The starting design was a nanobody modelled against an MPN domain-containing protein from a Salegentibacter species. It sat with its CDR3 paired along a strand of the target, its side chains reaching across to a neighbouring helix. Structures and effects on binding alike were computed rather than measured, so they are plausible guesses at best. Numbering runs sequentially along each chain, not by an antibody scheme.

Target: MVDIKIVIKNALEKLASSLILVHNHPSGNAKPGENDKVQTRLLKEAAALFDISLLDHLIIAGDEYFSFADDGLI

Starting design: QVQLQESGGGLEQPGGSLRLSCATSGVTSPIYLMGWYRQAPGKQRELVATFRSDGTTKYADFVEGRFTISRDNAKNTVYLQMNGLRPEDTAVYYCHALLEEGGGTYLLSYWGQGTQVTVSS

Backbone model:
């Protein structure tokens, strides 16, 4: 689980323009769960308040990956 | 803090060459990827080339083998060698970097201010 406040705090302290989430699914299933989708939306909204763009969320599962941006979910 | 500074832009004739440089400063996190984008007046910013930390390079189709991205690992500097320049390459070229944070759980993105490349028509 990503801690949104810690991510935003670090991005602000470093004056980053945007961010990409990277998430590991040890199960080997790269499909986003509903919690992944909710957390992605919440981080995007929180970052946008500070003019920081969430460009993508990548889920890594062994040799598979899922990109929220490639699937239009971001 | 993190700053990307482009240099090497300028005015050139068709068929000419330019070498762009992007120097980094204030970097305290691993660099995952660096790259070059360009933006012509009235157009969207578009990818030109990337250099990933594992040495993998990627180029946009319009490059057609004319440009080469390279990296000086000792200086965290990337270069774009631009050969066979055409008037349509006229744009502001921006350096981009993705830095690893949170033990690799997210990446932060940084941009330079851009360097103008103008190829006479």
């Amino acid at each position: 689980m990503v801690d949104i406040k810690i991510v935003i705090k670090n991005a602000l302290e470093k004056l980053a323009s945007s961010l990409i989430l990277v998430h590991n699914h040890p199960s080997g299933n790269a499909k986003p769960g509903e919690n992944d989708k909710v957390q992605t939306r919440l981080l995007k909204e929180a970052a946008a308040l500070f003019d920081i763009s969430l460009l993508d969320h990548l889920i890594i599962a062994g040799d598979e990956y899922f990109s929220f941006a490639d699937d239009g979910l971001i | 803090q993190v700053q990307l500074q482009e240099s090497g832009g300028g005015l050139e004739q068709p068929g000419g060459s330019l070498r762009l440089s992007c120097a980094t400063s204030g970097v305290t996190s691993p660099i995952y990827l660096m790259g070059w984008y360009r933006q012509a007046p009235g157009k969207q910013r578009e990818l030109v080339a990337t250099f990933r930390s594992d040495g993998t390079t990627k180029y946009a189709d319009f490059v057609e083998g004319r440009f080469t991205i390279s990296r000086d690992n000792a200086k965290n500097t990337v270069y774009l060698q631009m050969n066979g320049l055409r008037p349509e390459d006229t744009a502001v070229y921006y350096c981009h970097a993705l830095l690893e944070e949170g033990g690799g759980t997210y990446l932060l993105s940084y941009w330079g201010q851009g360097t103008q490349v103008t190829v006479s028509s």

The backbone of binder Thr105 hydrogen-bonded to that of target Val22, binder Leu107 likewise to Ile20, and binder Ser109 to Ser17 and Ser18. Between them, binder Tyr106 and Leu108 lay where the target's strand met its helix, while binder Leu98 rested on target Ile20. Binder Glu101, Tyr110 and, from CDR1, Ser29 gathered around Lys14 of the target helix.

Step 1, p.Glu101Tyr/p.Ser109Met, was predicted to be deleterious relative to the start. Binder Glu101 had formed a salt bridge with target Lys14 and a hydrogen bond to Asn10, and binder Ser109 had hydrogen-bonded to target Ser18. Tyrosine lacks the charge and methionine the hydroxyl, so either loss may have mattered, but the variant could not be placed reliably enough to inspect.

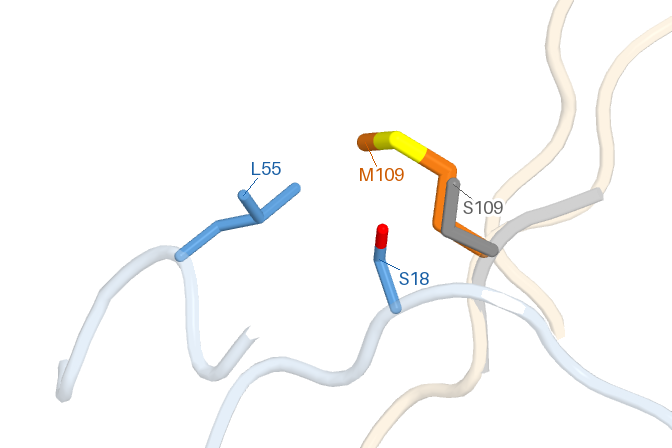
The p.Ser109Met edit near target Ser18 and Leu55, with the old side chain in gray, the new one in orange and target residues in blue. Here and below, any dashes link polar atoms that lie close in one sampled model; the description keeps to bonds found in a majority of the models.

Step 2 made p.Leu98Glu/p.Tyr106Asn, and the result was expected to be a weaker binder than the start. Binder Leu98 had covered target Ile20, while binder Tyr106 lay against target Val7 and Leu21. No dependable pose emerged, presumably because a carboxylate and a small amide are poor partners for such hydrophobic surfaces.

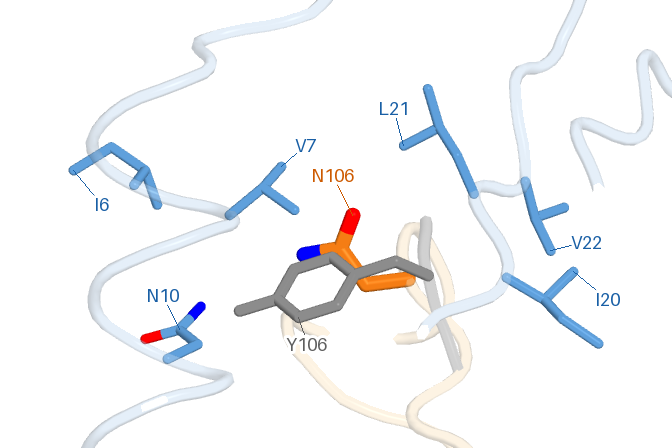
The p.Tyr106Asn edit among target Val7, Asn10 and Leu21.

In step 3, p.Tyr106Phe/p.Tyr110Thr was predicted to be neutral, and the start remained the running best. Binder Phe106 still lay on target Val7 and Leu21, and touched Asn10 instead of hydrogen-bonding to it. Binder Thr110 gave up the tyrosine's contacts with target Lys14 and Ala16, and binder Glu101 lost its hydrogen bond to Asn10 and its packing against Lys14. Apparently the hydroxyl at 106 and the ring at 110 were dispensable, at least in this combination.

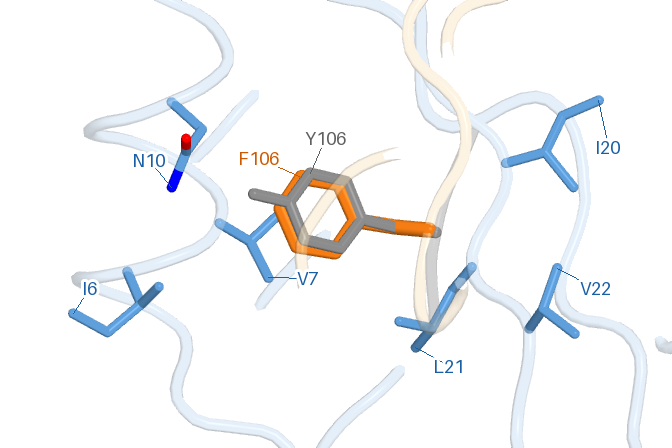
The p.Tyr106Phe edit beside target Val7, Asn10 and Leu21.

With p.Glu101Trp/p.Thr105Ile in step 4, the modelled interface deteriorated. Tryptophan could not replace binder Glu101's salt bridge to target Lys14. Binder Thr105 had held target Val22 through its backbone, which isoleucine could in principle also do. The lost charge was thus the easier explanation, though the pose was uncertain and the edits were not separated.

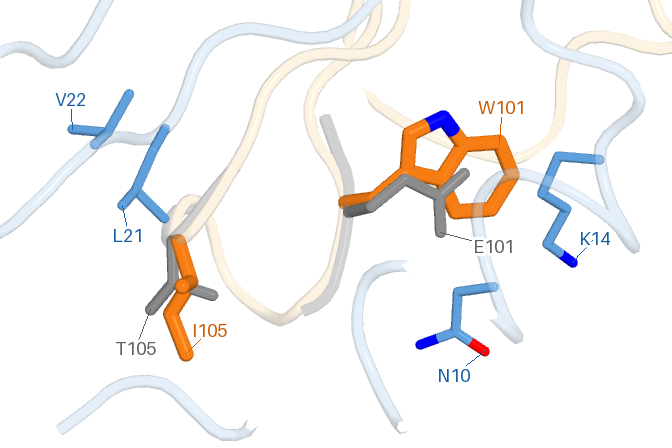
The p.Glu101Trp/p.Thr105Ile edits with target Asn10, Lys14, Leu21 and Val22.

Step 5, p.Ser29Gly/p.Thr105Arg, was predicted to bind worse than the start. Binder Ser29 had hydrogen-bonded to target Lys14, and glycine has no side chain to offer. Opposite target Val22, a long cation replaced threonine, whose branched side chain favors an extended backbone. Either change might explain why the nanobody found no convincing position.

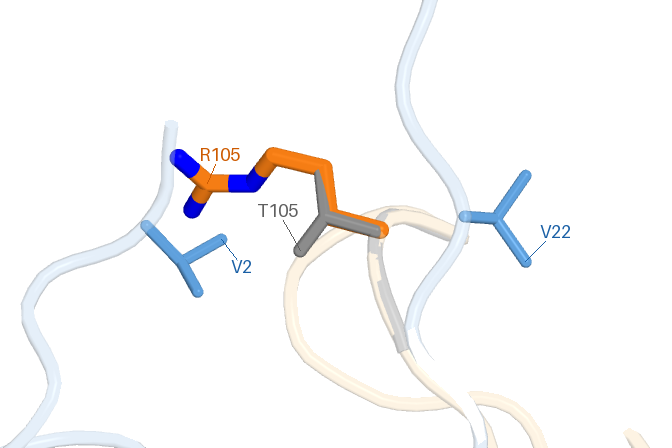
The p.Thr105Arg edit near target Val2 and Val22.

Step 6 introduced p.Tyr106Val/p.Tyr110Ala, a pair predicted to be deleterious. It removed the binder rings that had lain on target Val7 and Leu21 and on target Lys14 and Ala16, and left no trustworthy pose. Since step 3 had tolerated losing the ring at 110, suspicion fell more on binder Val106, probably too short to span helix and strand.

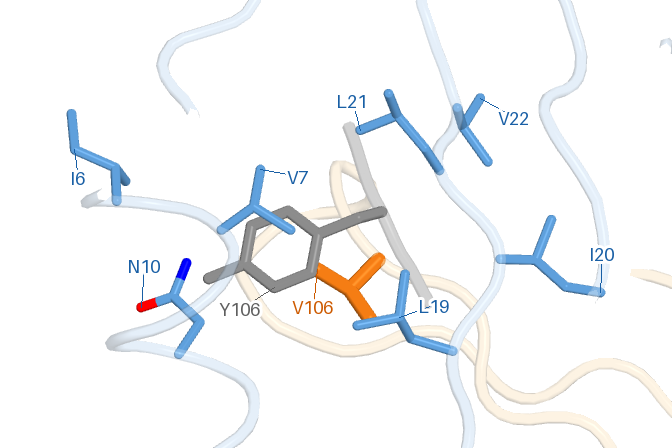
The p.Tyr106Val edit among target Val7, Asn10, Leu19 and Leu21.

In step 7, p.Ser29Asp/p.Tyr106Phe gave what was expected to be a weaker binder. Binder Phe106 had been tolerated in step 3, which pointed toward Asp29 or the combination. Yet an aspartate might have seemed a good partner for target Lys14, to which the serine had bonded. The old contacts did not explain this result, and the new ones were too uncertain to read.

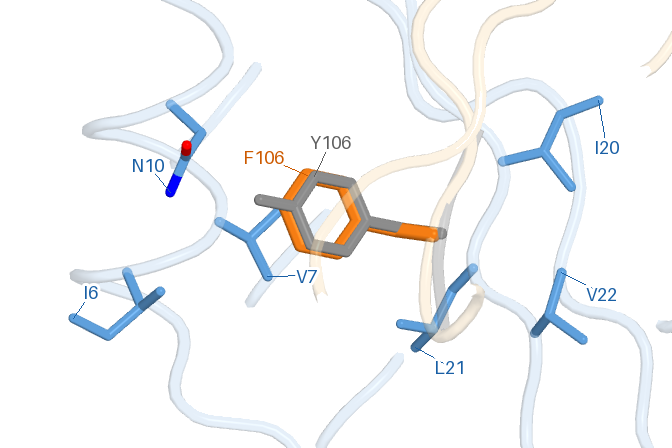
The p.Tyr106Phe edit with target Ile6, Val7, Asn10 and Leu21.

Step 8 was p.Gly104Ala/p.Leu108Ile, and the modelled interface deteriorated. Binder Gly104 had only grazed target Val22, whereas binder Leu108 had nestled among target Ala11, Lys14, Ala16 and Leu19. Isoleucine branches closer to the backbone and may have fitted that hollow badly. With no reliable pose, a cost from the alanine could not be excluded.

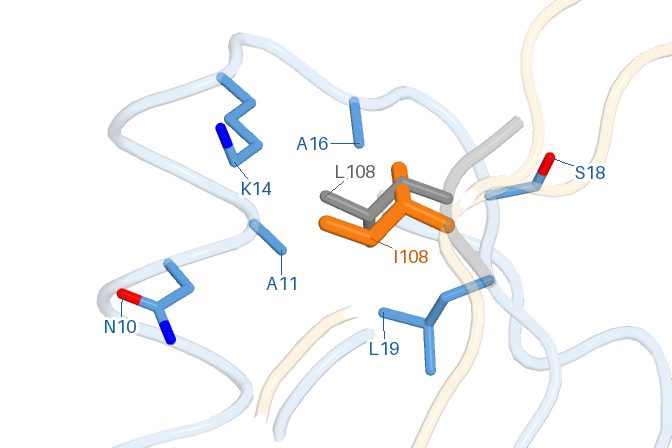
The p.Leu108Ile edit among target Ala11, Lys14, Ala16 and Leu19.

Step 9, p.Arg52Phe/p.Gly104Phe, was predicted to be beneficial, and both edits entered the running best. Binder Phe104 now lay against target Val22, giving that hydrophobic side chain cover that glycine could not. Binder position 52, in CDR2, made no lasting contact with the target before or after. The new packing was the likelier source of the gain, although an indirect effect of Phe52 remained possible.

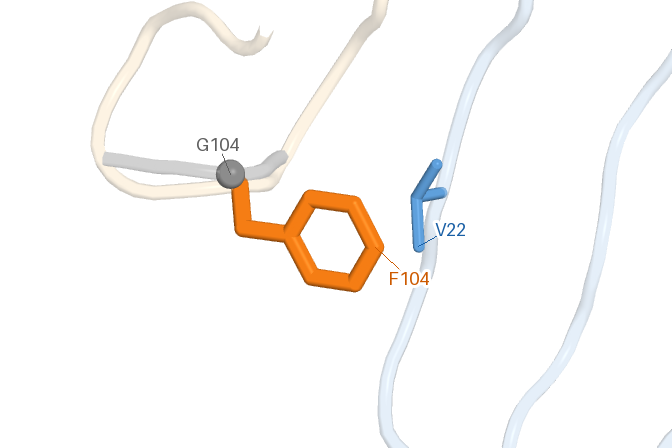
The p.Gly104Phe edit beside target Val22.

Step 10 added p.Thr105Asn/p.Tyr106Phe and was predicted to bind far worse than the new running best. Binder Thr105 had paired with the backbone of target Val22, and asparagine is less inclined to form a strand. Binder Phe106 also lacked the hydroxyl for target Asn10, though step 3 had tolerated that. Weakened strand pairing was a reasonable inference, but no clear pose was available to confirm it.

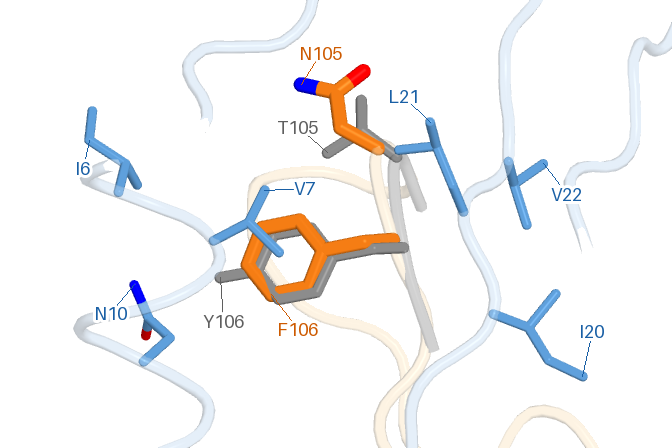
The p.Thr105Asn/p.Tyr106Phe edits with target Val7, Asn10, Leu21 and Val22.

In step 11, p.Glu101Lys/p.Leu108Trp was predicted to be strongly deleterious. The binder's acidic partner for target Lys14 became a like charge, and the leucine between target Ala11, Ala16 and Leu19 became the bulkiest side chain of all. Repulsion, crowding or both could account for the lack of a settled pose.

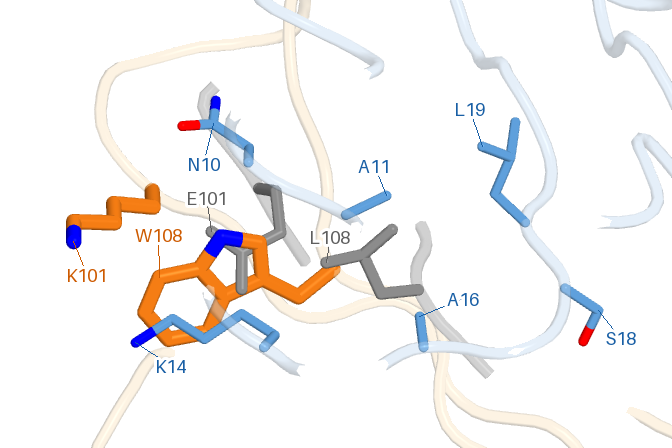
The p.Glu101Lys/p.Leu108Trp edits near target Asn10, Ala11, Lys14, Ala16 and Leu19.

With p.Ser29Asp/p.Leu98Pro in step 12, the modelled interface deteriorated sharply. Binder Leu98 had rested on target Ile20, and proline, which restricts the backbone and lacks an amide hydrogen, may have distorted the base of CDR3. Binder Asp29 again replaced a hydrogen-bond partner of target Lys14 and, as in step 7, the variant could not be placed with confidence, so both edits were suspect.

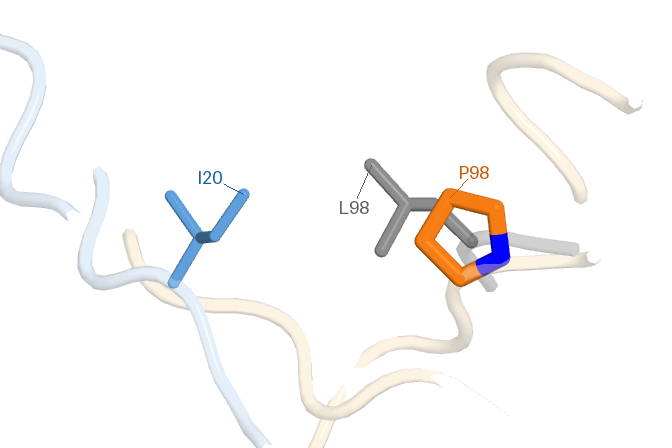
The p.Leu98Pro edit near target Ile20, with the variant laid onto the earlier design's pose.

Step 13, p.Leu98Phe/p.Tyr110Asn, was expected to be a stronger binder and became the running best. Binder Phe98 kept target Ile20 and reached Leu55 as well, as suits a larger hydrophobic side chain. Binder Asn110 traded packing on target Lys14 and Ala16 for hydrogen bonds to the backbone of Lys14 and Leu15. Nearby, binder Leu108 gained contact with target Asn10, binder Ser109 exchanged packing on target Ser18 for a further bond to its backbone, and binder Leu107 lost touch with target Val22. Either edit could have supplied the gain.

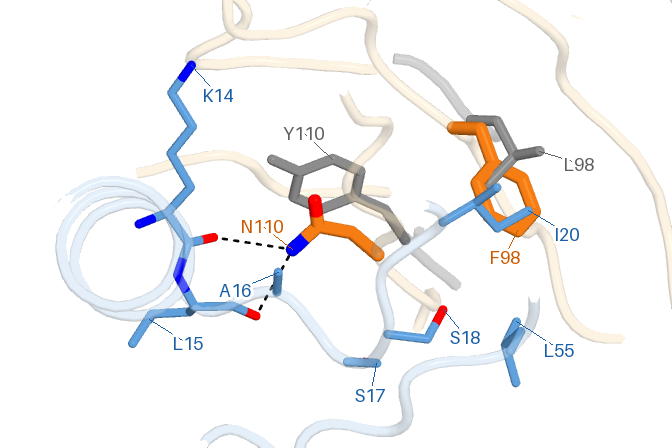
The p.Leu98Phe/p.Tyr110Asn edits with target Lys14, Leu15, Ala16, Ile20 and Leu55.

Step 14 made p.Tyr106Val/p.Leu108Asn, which was predicted to bind far worse than that design. Valine again removed the ring over target Val7 and Leu21, and asparagine put a polar amide where leucine had met target Asn10, Ala11, Ala16 and Leu19. No credible pose remained, probably because the hydrophobic centre of the interface had been stripped away.

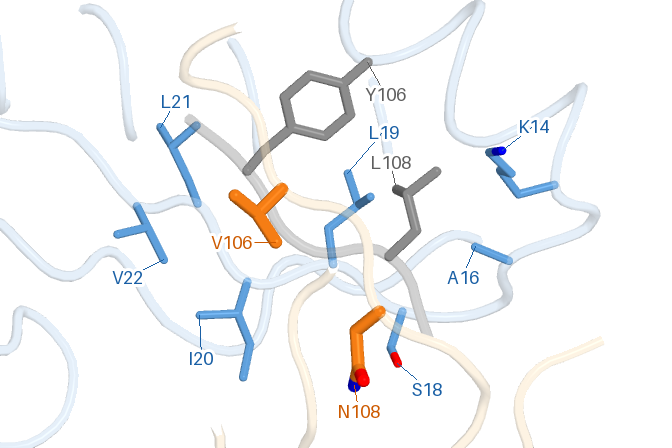
The p.Tyr106Val/p.Leu108Asn edits near target Ala16, Leu19 and Leu21.

In step 15, with p.Phe98Tyr/p.Ser109Asp, the modelled interface improved, and both edits were carried into the running best. Binder Tyr98 stayed on target Ile20, exchanged Leu55 for Leu19 and hydrogen-bonded to Ser18. Binder Asp109 lay against target Ser17 and Ser18, bonding to the backbone of both and to the Ser18 side chain, though its own backbone now paired only with Ser18. A hydroxyl and a carboxylate plausibly suited this polar end of the strand. Binder Phe104 also reached target Ile60 and binder Leu107 regained Val22, while binder Ser29 and Asn110 lost their hydrogen bonds to the target.

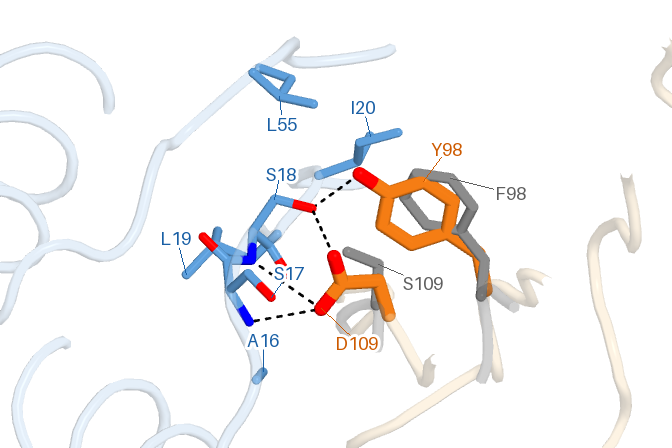
The p.Phe98Tyr/p.Ser109Asp edits with target Ser17, Ser18, Leu19, Ile20 and Leu55.

Step 16, p.Asp109Ser/p.Asn110Tyr, restored the starting residues at both positions and was predicted to be strongly deleterious. Binder Ser109 paired with the backbone of target Ser17 and Ser18, binder Tyr110 returned to target Lys14 and Ala16, and binder Ser29 bonded to Lys14 again. However, binder Tyr98 lost its hydrogen bond to target Ser18, and binder Phe104 left target Ile60. Since Asn110 had held no steady contact, the loss of Asp109 seemed the likelier cause, though it was not tested alone.

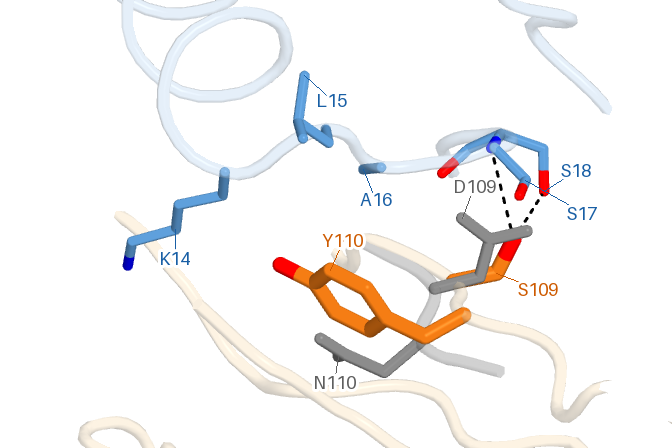
The p.Asp109Ser/p.Asn110Tyr edits beside target Lys14, Ala16, Ser17 and Ser18.

The best design overall was therefore that of step 15, which differed from the start by p.Arg52Phe/p.Leu98Tyr/p.Gly104Phe/p.Ser109Asp/p.Tyr110Asn. It was predicted to bind far better than the start, with moderate confidence in the modelled interface.

Final design: QVQLQESGGGLEQPGGSLRLSCATSGVTSPIYLMGWYRQAPGKQRELVATFFSDGTTKYADFVEGRFTISRDNAKNTVYLQMNGLRPEDTAVYYCHAYLEEGGFTYLLDNWGQGTQVTVSS

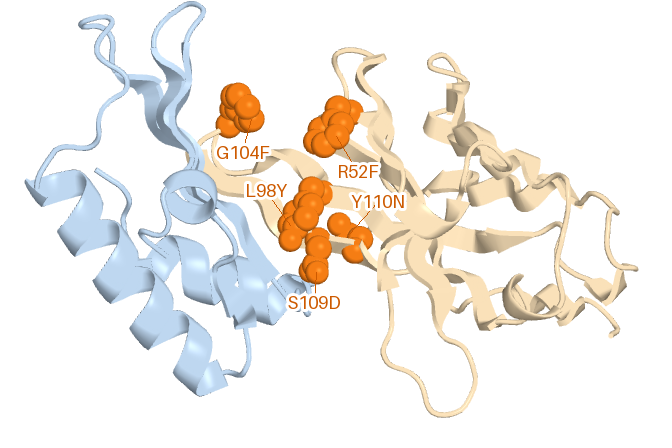
The whole final complex, with the target in pale blue, the binder in pale orange and the side chains that differ from the start as orange spheres.

For this target, the predictions favored a CDR3 that paired its backbone at 105, 107 and 109 with target Val22, Ile20 and Ser18. Between helix and strand they favored an aromatic ring at binder 106 and leucine at 108, with glutamate at 101 facing target Lys14 and Asn10. Along the strand they favored threonine at binder 105 and hydrophobic cover, from phenylalanine at 104 over target Val22 and Ile60 and from the unvaried leucine at 107. Around target Ser17 and Ser18, the preferred partners were tyrosine at binder 98, which also covered target Ile20, and aspartate at 109. Binder Phe52 and Asn110 came along without steady contacts in the final model.

Because the edits always came in pairs, each single preference remains an inference. With that caution, the predictions argued against small side chains at binder 106, reshaping or adding polarity at 108, removing the acid at 101, placing glutamate or proline at 98, and replacing Thr105 or Ser29.